# Nanobody substitutions against a RelE/ParE family toxin

The target was a RelE/ParE family toxin from a type II toxin-antitoxin system of Rhodospirillales, possibly a single domain of the protein. Its site consisted mostly of strands, where hydrophobic side chains lay alongside lysines and arginines.

Target sequence: MKLVIESAALKALRKLPKADADALREKLKAFAADPYSKHGWAKAFAPGIGRIRHGDWRAIYRIDGGVLTVFVLKIGNRREIYR

Starting nanobody (VHH, 119 residues): EVQLLESGGGEVQPGGSLRLSCAASGFTVRNALLSWYRQAPGKQREWVSHIDFLDTTAYAESVKGRFTISRDNAKNTLYLQMSSLRAEDTAVYYCARHYEDNDEPTTVWGQGTLVTVKP

Predicted complex (target, then binder):
């Protein structure tokens, strides 16, 4: 699956501590490469939309036409949506 | 406690319009991930539409151009504007909220509202 990170989410990733951003990027690449395997850090909310978790961080994704797009980065139980 | 209550269903002729409402309590609809689903007699519940955390909307192909999802943050209410209704749109319509509870994705459903499109 092709991985795209929208500009607002990419900007938010650059503000994270480097280790957290690197871990999220690795999980995003792993999910895009093998979305059919179970990943304890990846769960769907609804058809074509879900989250990838690292620590307190959530990368919110959508899937459309074989493209995995990250469009929101949020912190766990607190809402921190970056545009 | 999170609750959703649908209203606005009824009988309508083909080509007609209805607006469904989903009154939310226990959370604010602002920036929530909210959906409409429907279930026709004898069929599985199917996704109709959602509005995401950034107000981006998506629709099932069968309803594109005919249905519009929206929310009113002041009234804490989700809407589904339906137009050009067809017999195959006859179903019980449910609103849903998707969120995480203790790090687990959770869905809360409303009770449903019946839409009947008479031939």
């Amino acid at each position: 699956m092709k991985l795209v990170i929208e500009s607002a989410a990419l900007k938010a990733l650059r503000k994270l501590p480097k280790a957290d951003a690197d871990a999220l990027r690795e999980k995003l690449k792993a999910f895009a490469a093998d979305p059919y395997s179970k990943h304890g850090w990846a769960k769907a909310f609804a058809p074509g939309i879900g989250r990838i978790r690292h620590g307190d961080w959530r990368a919110i994704y959508r899937i459309d036409g074989g493209v995995l797009t990250v469009f929101v980065l949020k912190i766990g139980n607190r809402r921190e949506i970056y545009r | 406690e999170v609750q959703l209550l649908e209203s606005g269903g009824g009988e309508v002729q083909p080509g007609g319009s209805l607006r469904l409402s989903c009154a939310a309590s226990g959370f604010t609809v602002r920036n929530a991930l909210l959906s409409w689903y429907r279930q026709a007699p004898g069929k599985q519940r199917e996704w109709v539409s959602h509005i995401d955390f950034l107000d981006t909307t998506a629709y099932a192909e069968s309803v594109k151009g005919r249905f519009t999802i929206s929310r009113d943050n002041a009234k804490n209410t989700l809407y589904l504007q339906m137009s050009s209704l067809r017999a195959e749109d006859t179903a019980v319509y449910y609103c849903a909220r998707h969120y995480e509870d203790n790090d687990e994705p959770t869905t809360v459903w409303g009770q449903g509202t019946l839409v009947t499109v008479k031939p």

All structures and changes in binding were computed, not measured. Each variant was made from the parent sequence, the best design at that point, and compared with it. Numbering is sequential along each chain rather than by an antibody scheme, and residues belong to the nanobody unless assigned to the target.

## Variant 1: p.Thr107Lys

Lysine replaced Thr107 in CDR3, which had no steady target contact. The predicted grip on the target tightened, and this variant became the parent sequence. Lys107 found no steady partner either, although Asp103 now packed against target Arg53. Any benefit was probably indirect.

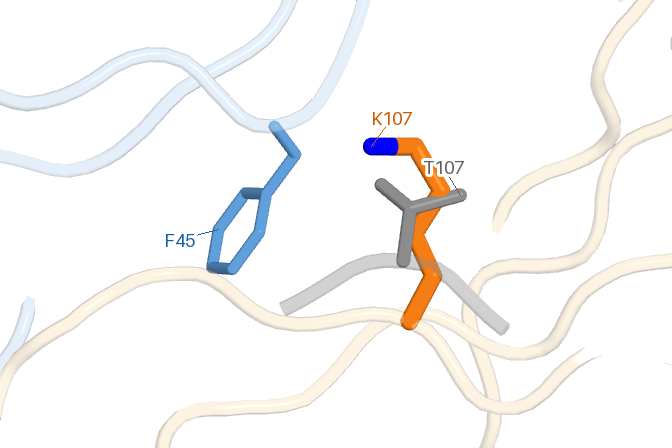
Substitution p.Thr107Lys, with the old side chain gray, the new one orange and target Phe45 blue. Each close-up shows one of several predicted models, with close polar atoms joined by dashes; only those that persist from model to model count as bonds in the text.

## Variant 2: p.Ala58Gly

Ala58 in CDR2, without a lasting target contact, lost its methyl group. According to the structural model, binding decreased sharply. Gly58 made no lasting contact either, so the contacts did not explain the loss.

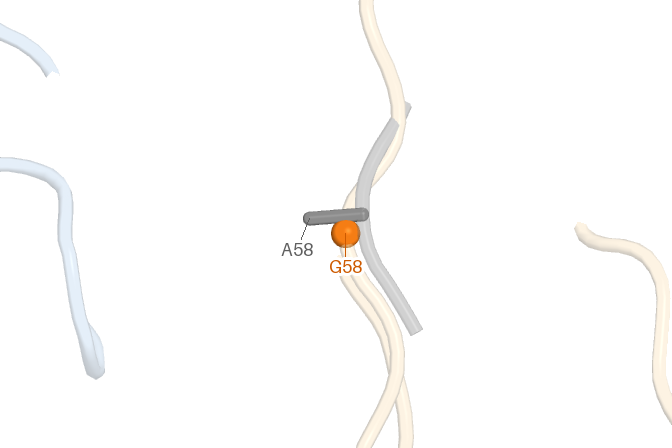
Substitution p.Ala58Gly, with no target residue near enough to draw.

## Variant 3: p.Glu100Asn

Asparagine replaced Glu100 in CDR3, which had packed against target Phe45 and Arg51 and formed salt bridges with target Arg51 and Arg58. Predicted binding was greatly diminished. Asn100 held no steady contact, the nanobody shifted, and His98 lost target Phe45, which Phe53 and Tyr99 now touched. The shorter, neutral amide probably could not replace a carboxylate between two arginines.

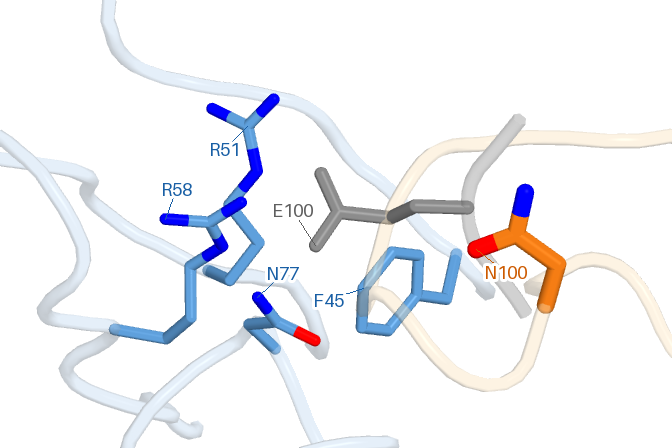
Substitution p.Glu100Asn with target Phe45, Arg51 and Arg58.

## Variant 4: p.Ala32Ser, p.Thr56Leu and p.Ala58Gly

Of the three residues replaced, Thr56 in CDR2 had grazed target Arg62, while Ala32 in CDR1 and Ala58 had no steady partners. The predicted outcome was a large loss of affinity, even though Leu56 packed against target Arg62. Gly58 had been harmful alone in this parent sequence and may have been enough to cause it.

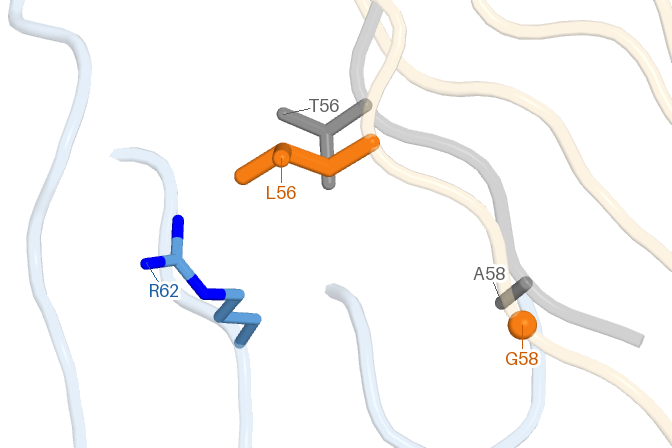
Substitutions p.Thr56Leu and p.Ala58Gly with target Arg62.

## Variant 5: p.His98Gln

Glutamine replaced His98 in CDR3, which had rested against target Phe45 and hydrogen-bonded to its backbone. The expected effect on affinity was detrimental. Gln98 kept the packing, but the hydrogen bond passed to Lys107, and Glu100 lost contact with target Phe45. A flexible, polar amide may have suited this hydrophobic spot less well than a ring.

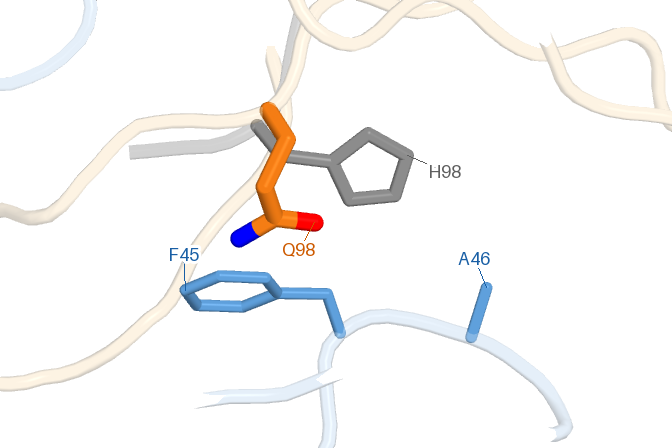
Substitution p.His98Gln with target Phe45 and Ala46.

## Variant 6: p.Asp52Leu, p.Tyr99Ala and p.Pro105Leu

Asp52 in CDR2 had lain against target Phe71. In CDR3, Tyr99 had brushed target Phe45, and Pro105 had covered target Lys43, Ala44 and Phe45. With all three replaced, the modelled grip loosened greatly. No reliable binding pose emerged, and the three effects could not be separated.

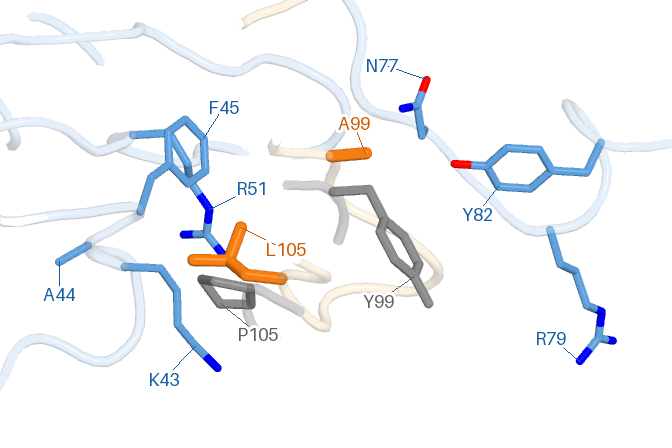
Substitutions p.Pro105Leu and p.Tyr99Ala with target residues including Lys43, Ala44 and Phe45.

## Variant 7: p.Asp52Leu

Here only Asp52, the neighbor of target Phe71, became leucine. According to the structural model, binding fell steeply, and the nanobody could not be placed with confidence. This substitution alone could therefore have accounted for the previous result. Although leucine generally suits an aromatic neighbor, aspartate's polarity may have supported the shape of CDR2.

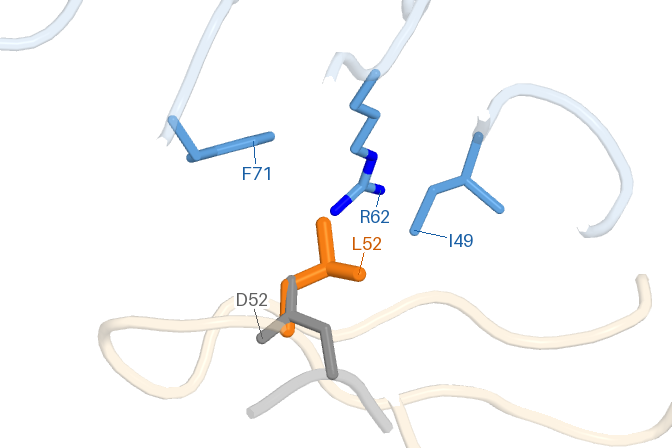
Substitution p.Asp52Leu with target Ile49, Arg62 and Phe71.

## Variant 8: p.Thr56Ile, p.Tyr99Phe and p.Glu100Asp

Thr56 and Tyr99 had only skimmed target Arg62 and Phe45, respectively, whereas Glu100 had bridged target Arg51 and Arg58. Predicted binding of the triple mutant was much diminished, with no dependable pose. Aspartate kept the charge but was one methylene shorter, so reach may have mattered, though that substitution was not isolated.

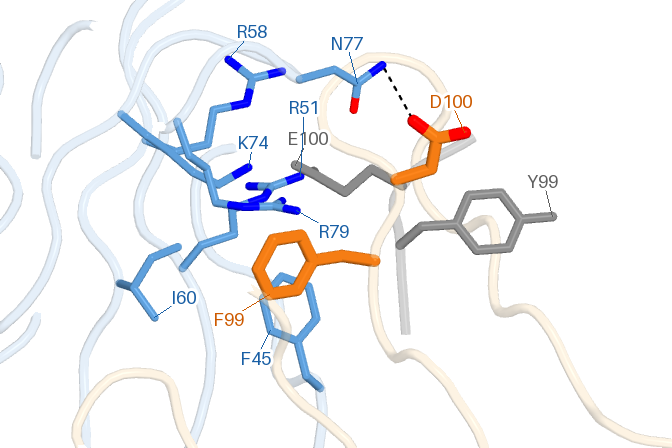
Substitutions p.Glu100Asp and p.Tyr99Phe with target residues including Phe45, Arg51 and Arg58.

## Variant 9: p.Asp52Val

Valine replaced Asp52 beside target Phe71. The prediction was a large loss of affinity. Val52 packed against target Ile49 and Phe71, but the pose shifted and Leu54 lost target Phe71 and Val72. New backbone hydrogen bonds to target Arg62 and Lys43 did not compensate. A second hydrophobic replacement had fared badly, again suggesting a structural role for aspartate.

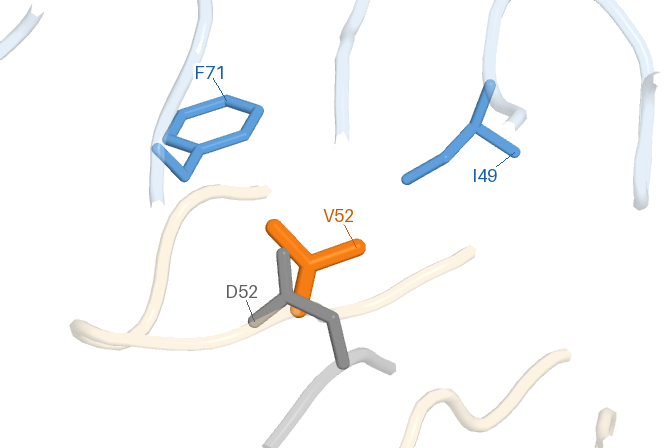
Substitution p.Asp52Val with target Ile49 and Phe71.

## Variant 10: p.Thr56Arg and p.Glu100Tyr

Arginine replaced Thr56, at the edge of target Arg62, and tyrosine replaced Glu100, the partner of target Arg51 and Arg58. The expected effect on affinity was strongly detrimental, and no trustworthy pose was found. Removing an acid and adding a base probably suited this arginine-rich surface poorly.

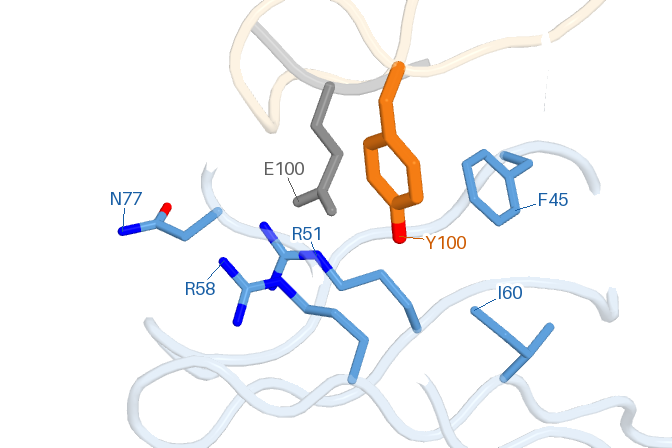
Substitution p.Glu100Tyr with target Phe45, Arg51 and Arg58.

## Variant 11: p.His50Val, p.Leu54Thr and p.His98Tyr

In CDR2, His50 had contacted target Ile49, and Leu54 target Phe71 and Val72; His98 had held target Phe45. The variant's predicted grip loosened markedly. In a shifted pose, Val50 met target Phe71, Thr54 had no steady partner, and Tyr98 covered target Phe45, Ala46 and Ile49 without the backbone hydrogen bond. Leu33 in CDR1 lost target Phe45 and Ile49. No single substitution could be blamed.

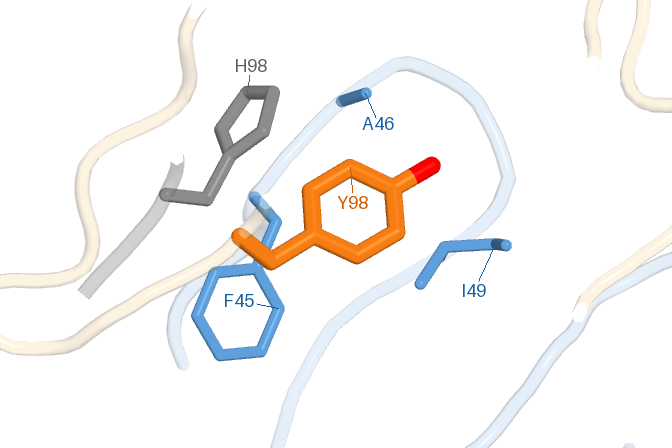
Substitution p.His98Tyr with target Phe45, Ala46 and Ile49.

## Variant 12: p.Arg30Ser and p.Leu54Gly

Arg30 in CDR1 had no lasting target contact, while Leu54 had leaned on target Phe71 and Val72. According to the structural model, replacing both left binding about the same, and the parent sequence was kept. Ser30 stayed free, Gly54 merely grazed target Phe71, Asp52 gained target Ile49, and Asp103 lost a salt bridge to target Arg53. The leucine's packing appeared dispensable.

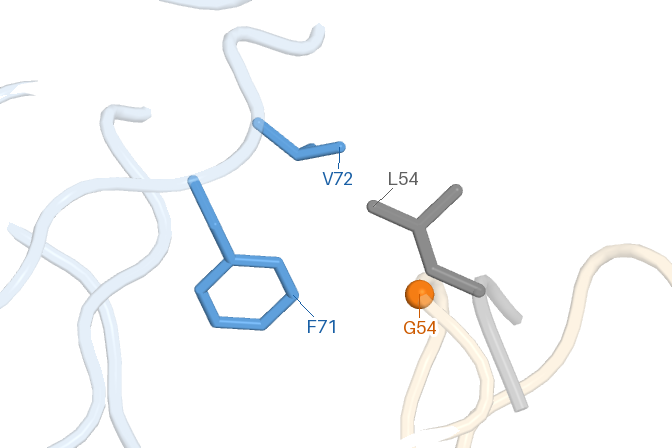
Substitution p.Leu54Gly with target Phe71 and Val72.

## Variant 13: p.Leu54Gly, p.Thr56Leu and p.Lys107Thr

Leu54 had touched target Phe71 and Val72, Thr56 had brushed target Arg62, and Lys107, now reverted to threonine, had no steady partner. Predicted binding was enhanced, and all three substitutions entered the parent sequence.

The pose shifted, leaving Gly54 free and Leu56 just reaching target Ala8, while Thr107 hydrogen-bonded to the backbone of target Phe45. Framework Tyr37 packed against target Ala46 and hydrogen-bonded to the backbone of target Pro47. Leu33 moved from target Phe45 and Ile49 to target Phe71. The gain probably reflected this reseating as a whole.

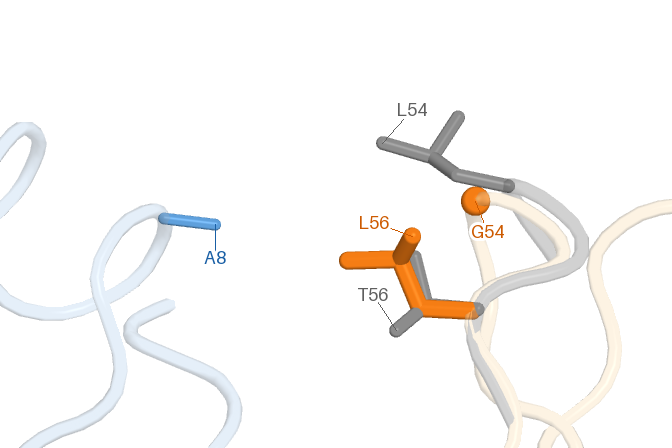
Substitutions p.Leu54Gly and p.Thr56Leu with target Ala8, the old binder laid onto the new pose.

## Variant 14: p.Phe53Tyr and p.Ala58Gly

In the new pose, Phe53 in CDR2 had lain against target Ile60, Val72 and Lys74, and Ala58 against target Arg62. The predicted outcome of replacing both was a gain of affinity, and both substitutions were carried forward. Tyr53 kept the same partners, Gly58 only skimmed target Arg62, and target Ile49 passed from Tyr37 to His50. These contacts did not clearly explain the gain. Glycine's earlier cost may have depended on the pose, or been outweighed here by tyrosine.

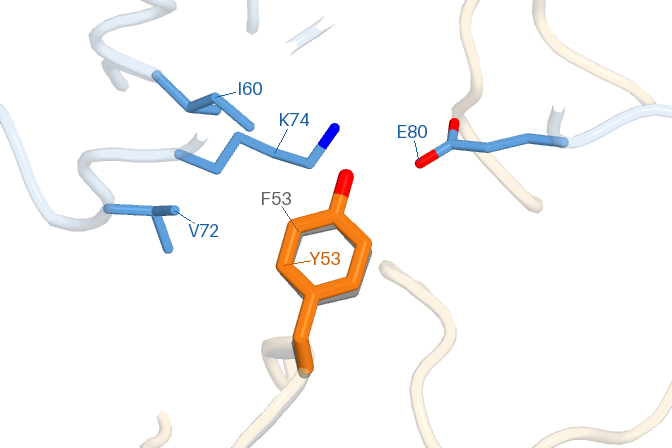
Substitution p.Phe53Tyr with target Ile60, Val72 and Lys74.

## Variant 15: p.Phe27Tyr, p.Gly58Asp and p.Glu100Val

Phe27 in CDR1 had no steady contact, Gly58 had grazed target Arg62, and Glu100 had still bridged target Arg51 and Arg58. The expected effect of the three substitutions on affinity was severely detrimental. Tyr27 remained free, and Asp58 formed a salt bridge with target Arg62 but approached the like charge of target Glu6. Val100 kept only target Phe45. Losing both of its salt bridges was a likely contributor, consistent with the other replacements of Glu100.

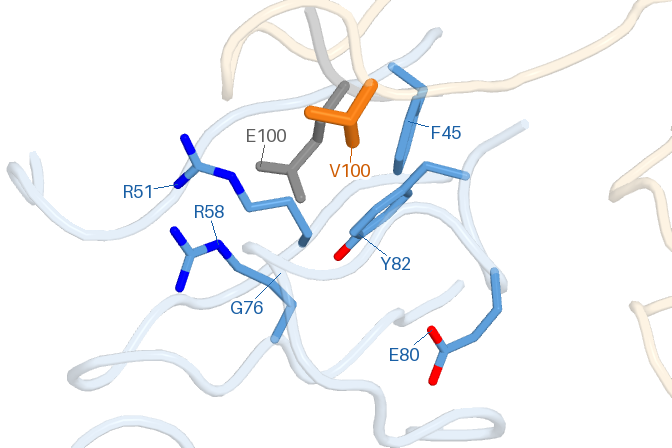
Substitution p.Glu100Val with target residues including Phe45, Arg51 and Arg58.

## Variant 16: p.His98Leu

Leucine replaced His98, which in this pose had packed against target Phe45 and Ile49 without a hydrogen bond. The predicted grip neither tightened nor loosened appreciably, and the parent sequence stood. Leu98 kept both contacts, Glu100 gained packing with target Arg51, and His50 lost packing with target Arg62. Nonpolar bulk apparently sufficed at position 98 in this pose.

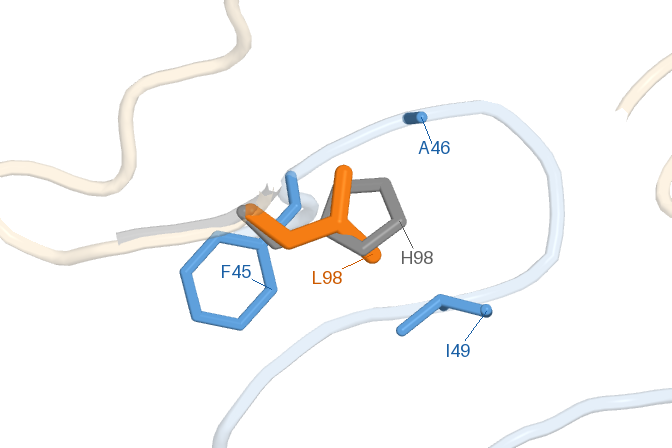
Substitution p.His98Leu with target Phe45, Ala46 and Ile49.

## The resulting design

Variant 14 was the best overall, with a confidently modelled interface and far better predicted binding than the start. It carried p.Phe53Tyr, p.Leu54Gly, p.Thr56Leu and p.Ala58Gly, all in CDR2.

Final sequence: EVQLLESGGGEVQPGGSLRLSCAASGFTVRNALLSWYRQAPGKQREWVSHIDYGDLTGYAESVKGRFTISRDNAKNTLYLQMSSLRAEDTAVYYCARHYEDNDEPTTVWGQGTLVTVKP

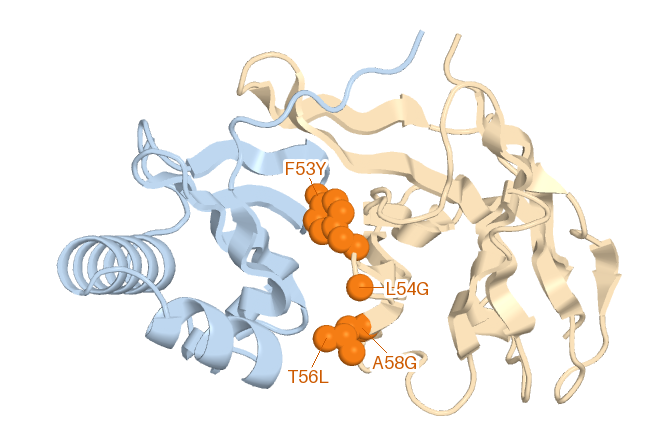
The whole final complex, with the target pale blue, the binder pale orange and side chains that differ from the start as orange spheres.

## What the predictions favored

The predictions favored an acidic CDR3 facing the target's basic residues. Glu100 bridged target Arg51 and Arg58, Asp103 paired with target Arg58, and Glu104 with target Lys43. Target Phe45 was covered by Pro105 and by histidine or leucine at position 98, with Thr107 hydrogen-bonded to its backbone.

The target's hydrophobic patch of Ile49, Ile60, Phe71 and Val72 was met by Leu33, His50, Asp52 and an aromatic ring at position 53. Framework aromatics extended the interface, with Tyr37 and Trp109 against target Ala46, and Trp47 against target Ile49, Arg62 and Asp64. Position 54 needed no side chain, whereas glycine at 58 was favored only alongside Tyr53 in the later pose.

The predictions argued against aliphatic residues at position 52 and, in the earlier pose, glutamine at 98. Above all they favored keeping Glu100: every variant that replaced it fared far worse, although only asparagine was tested alone.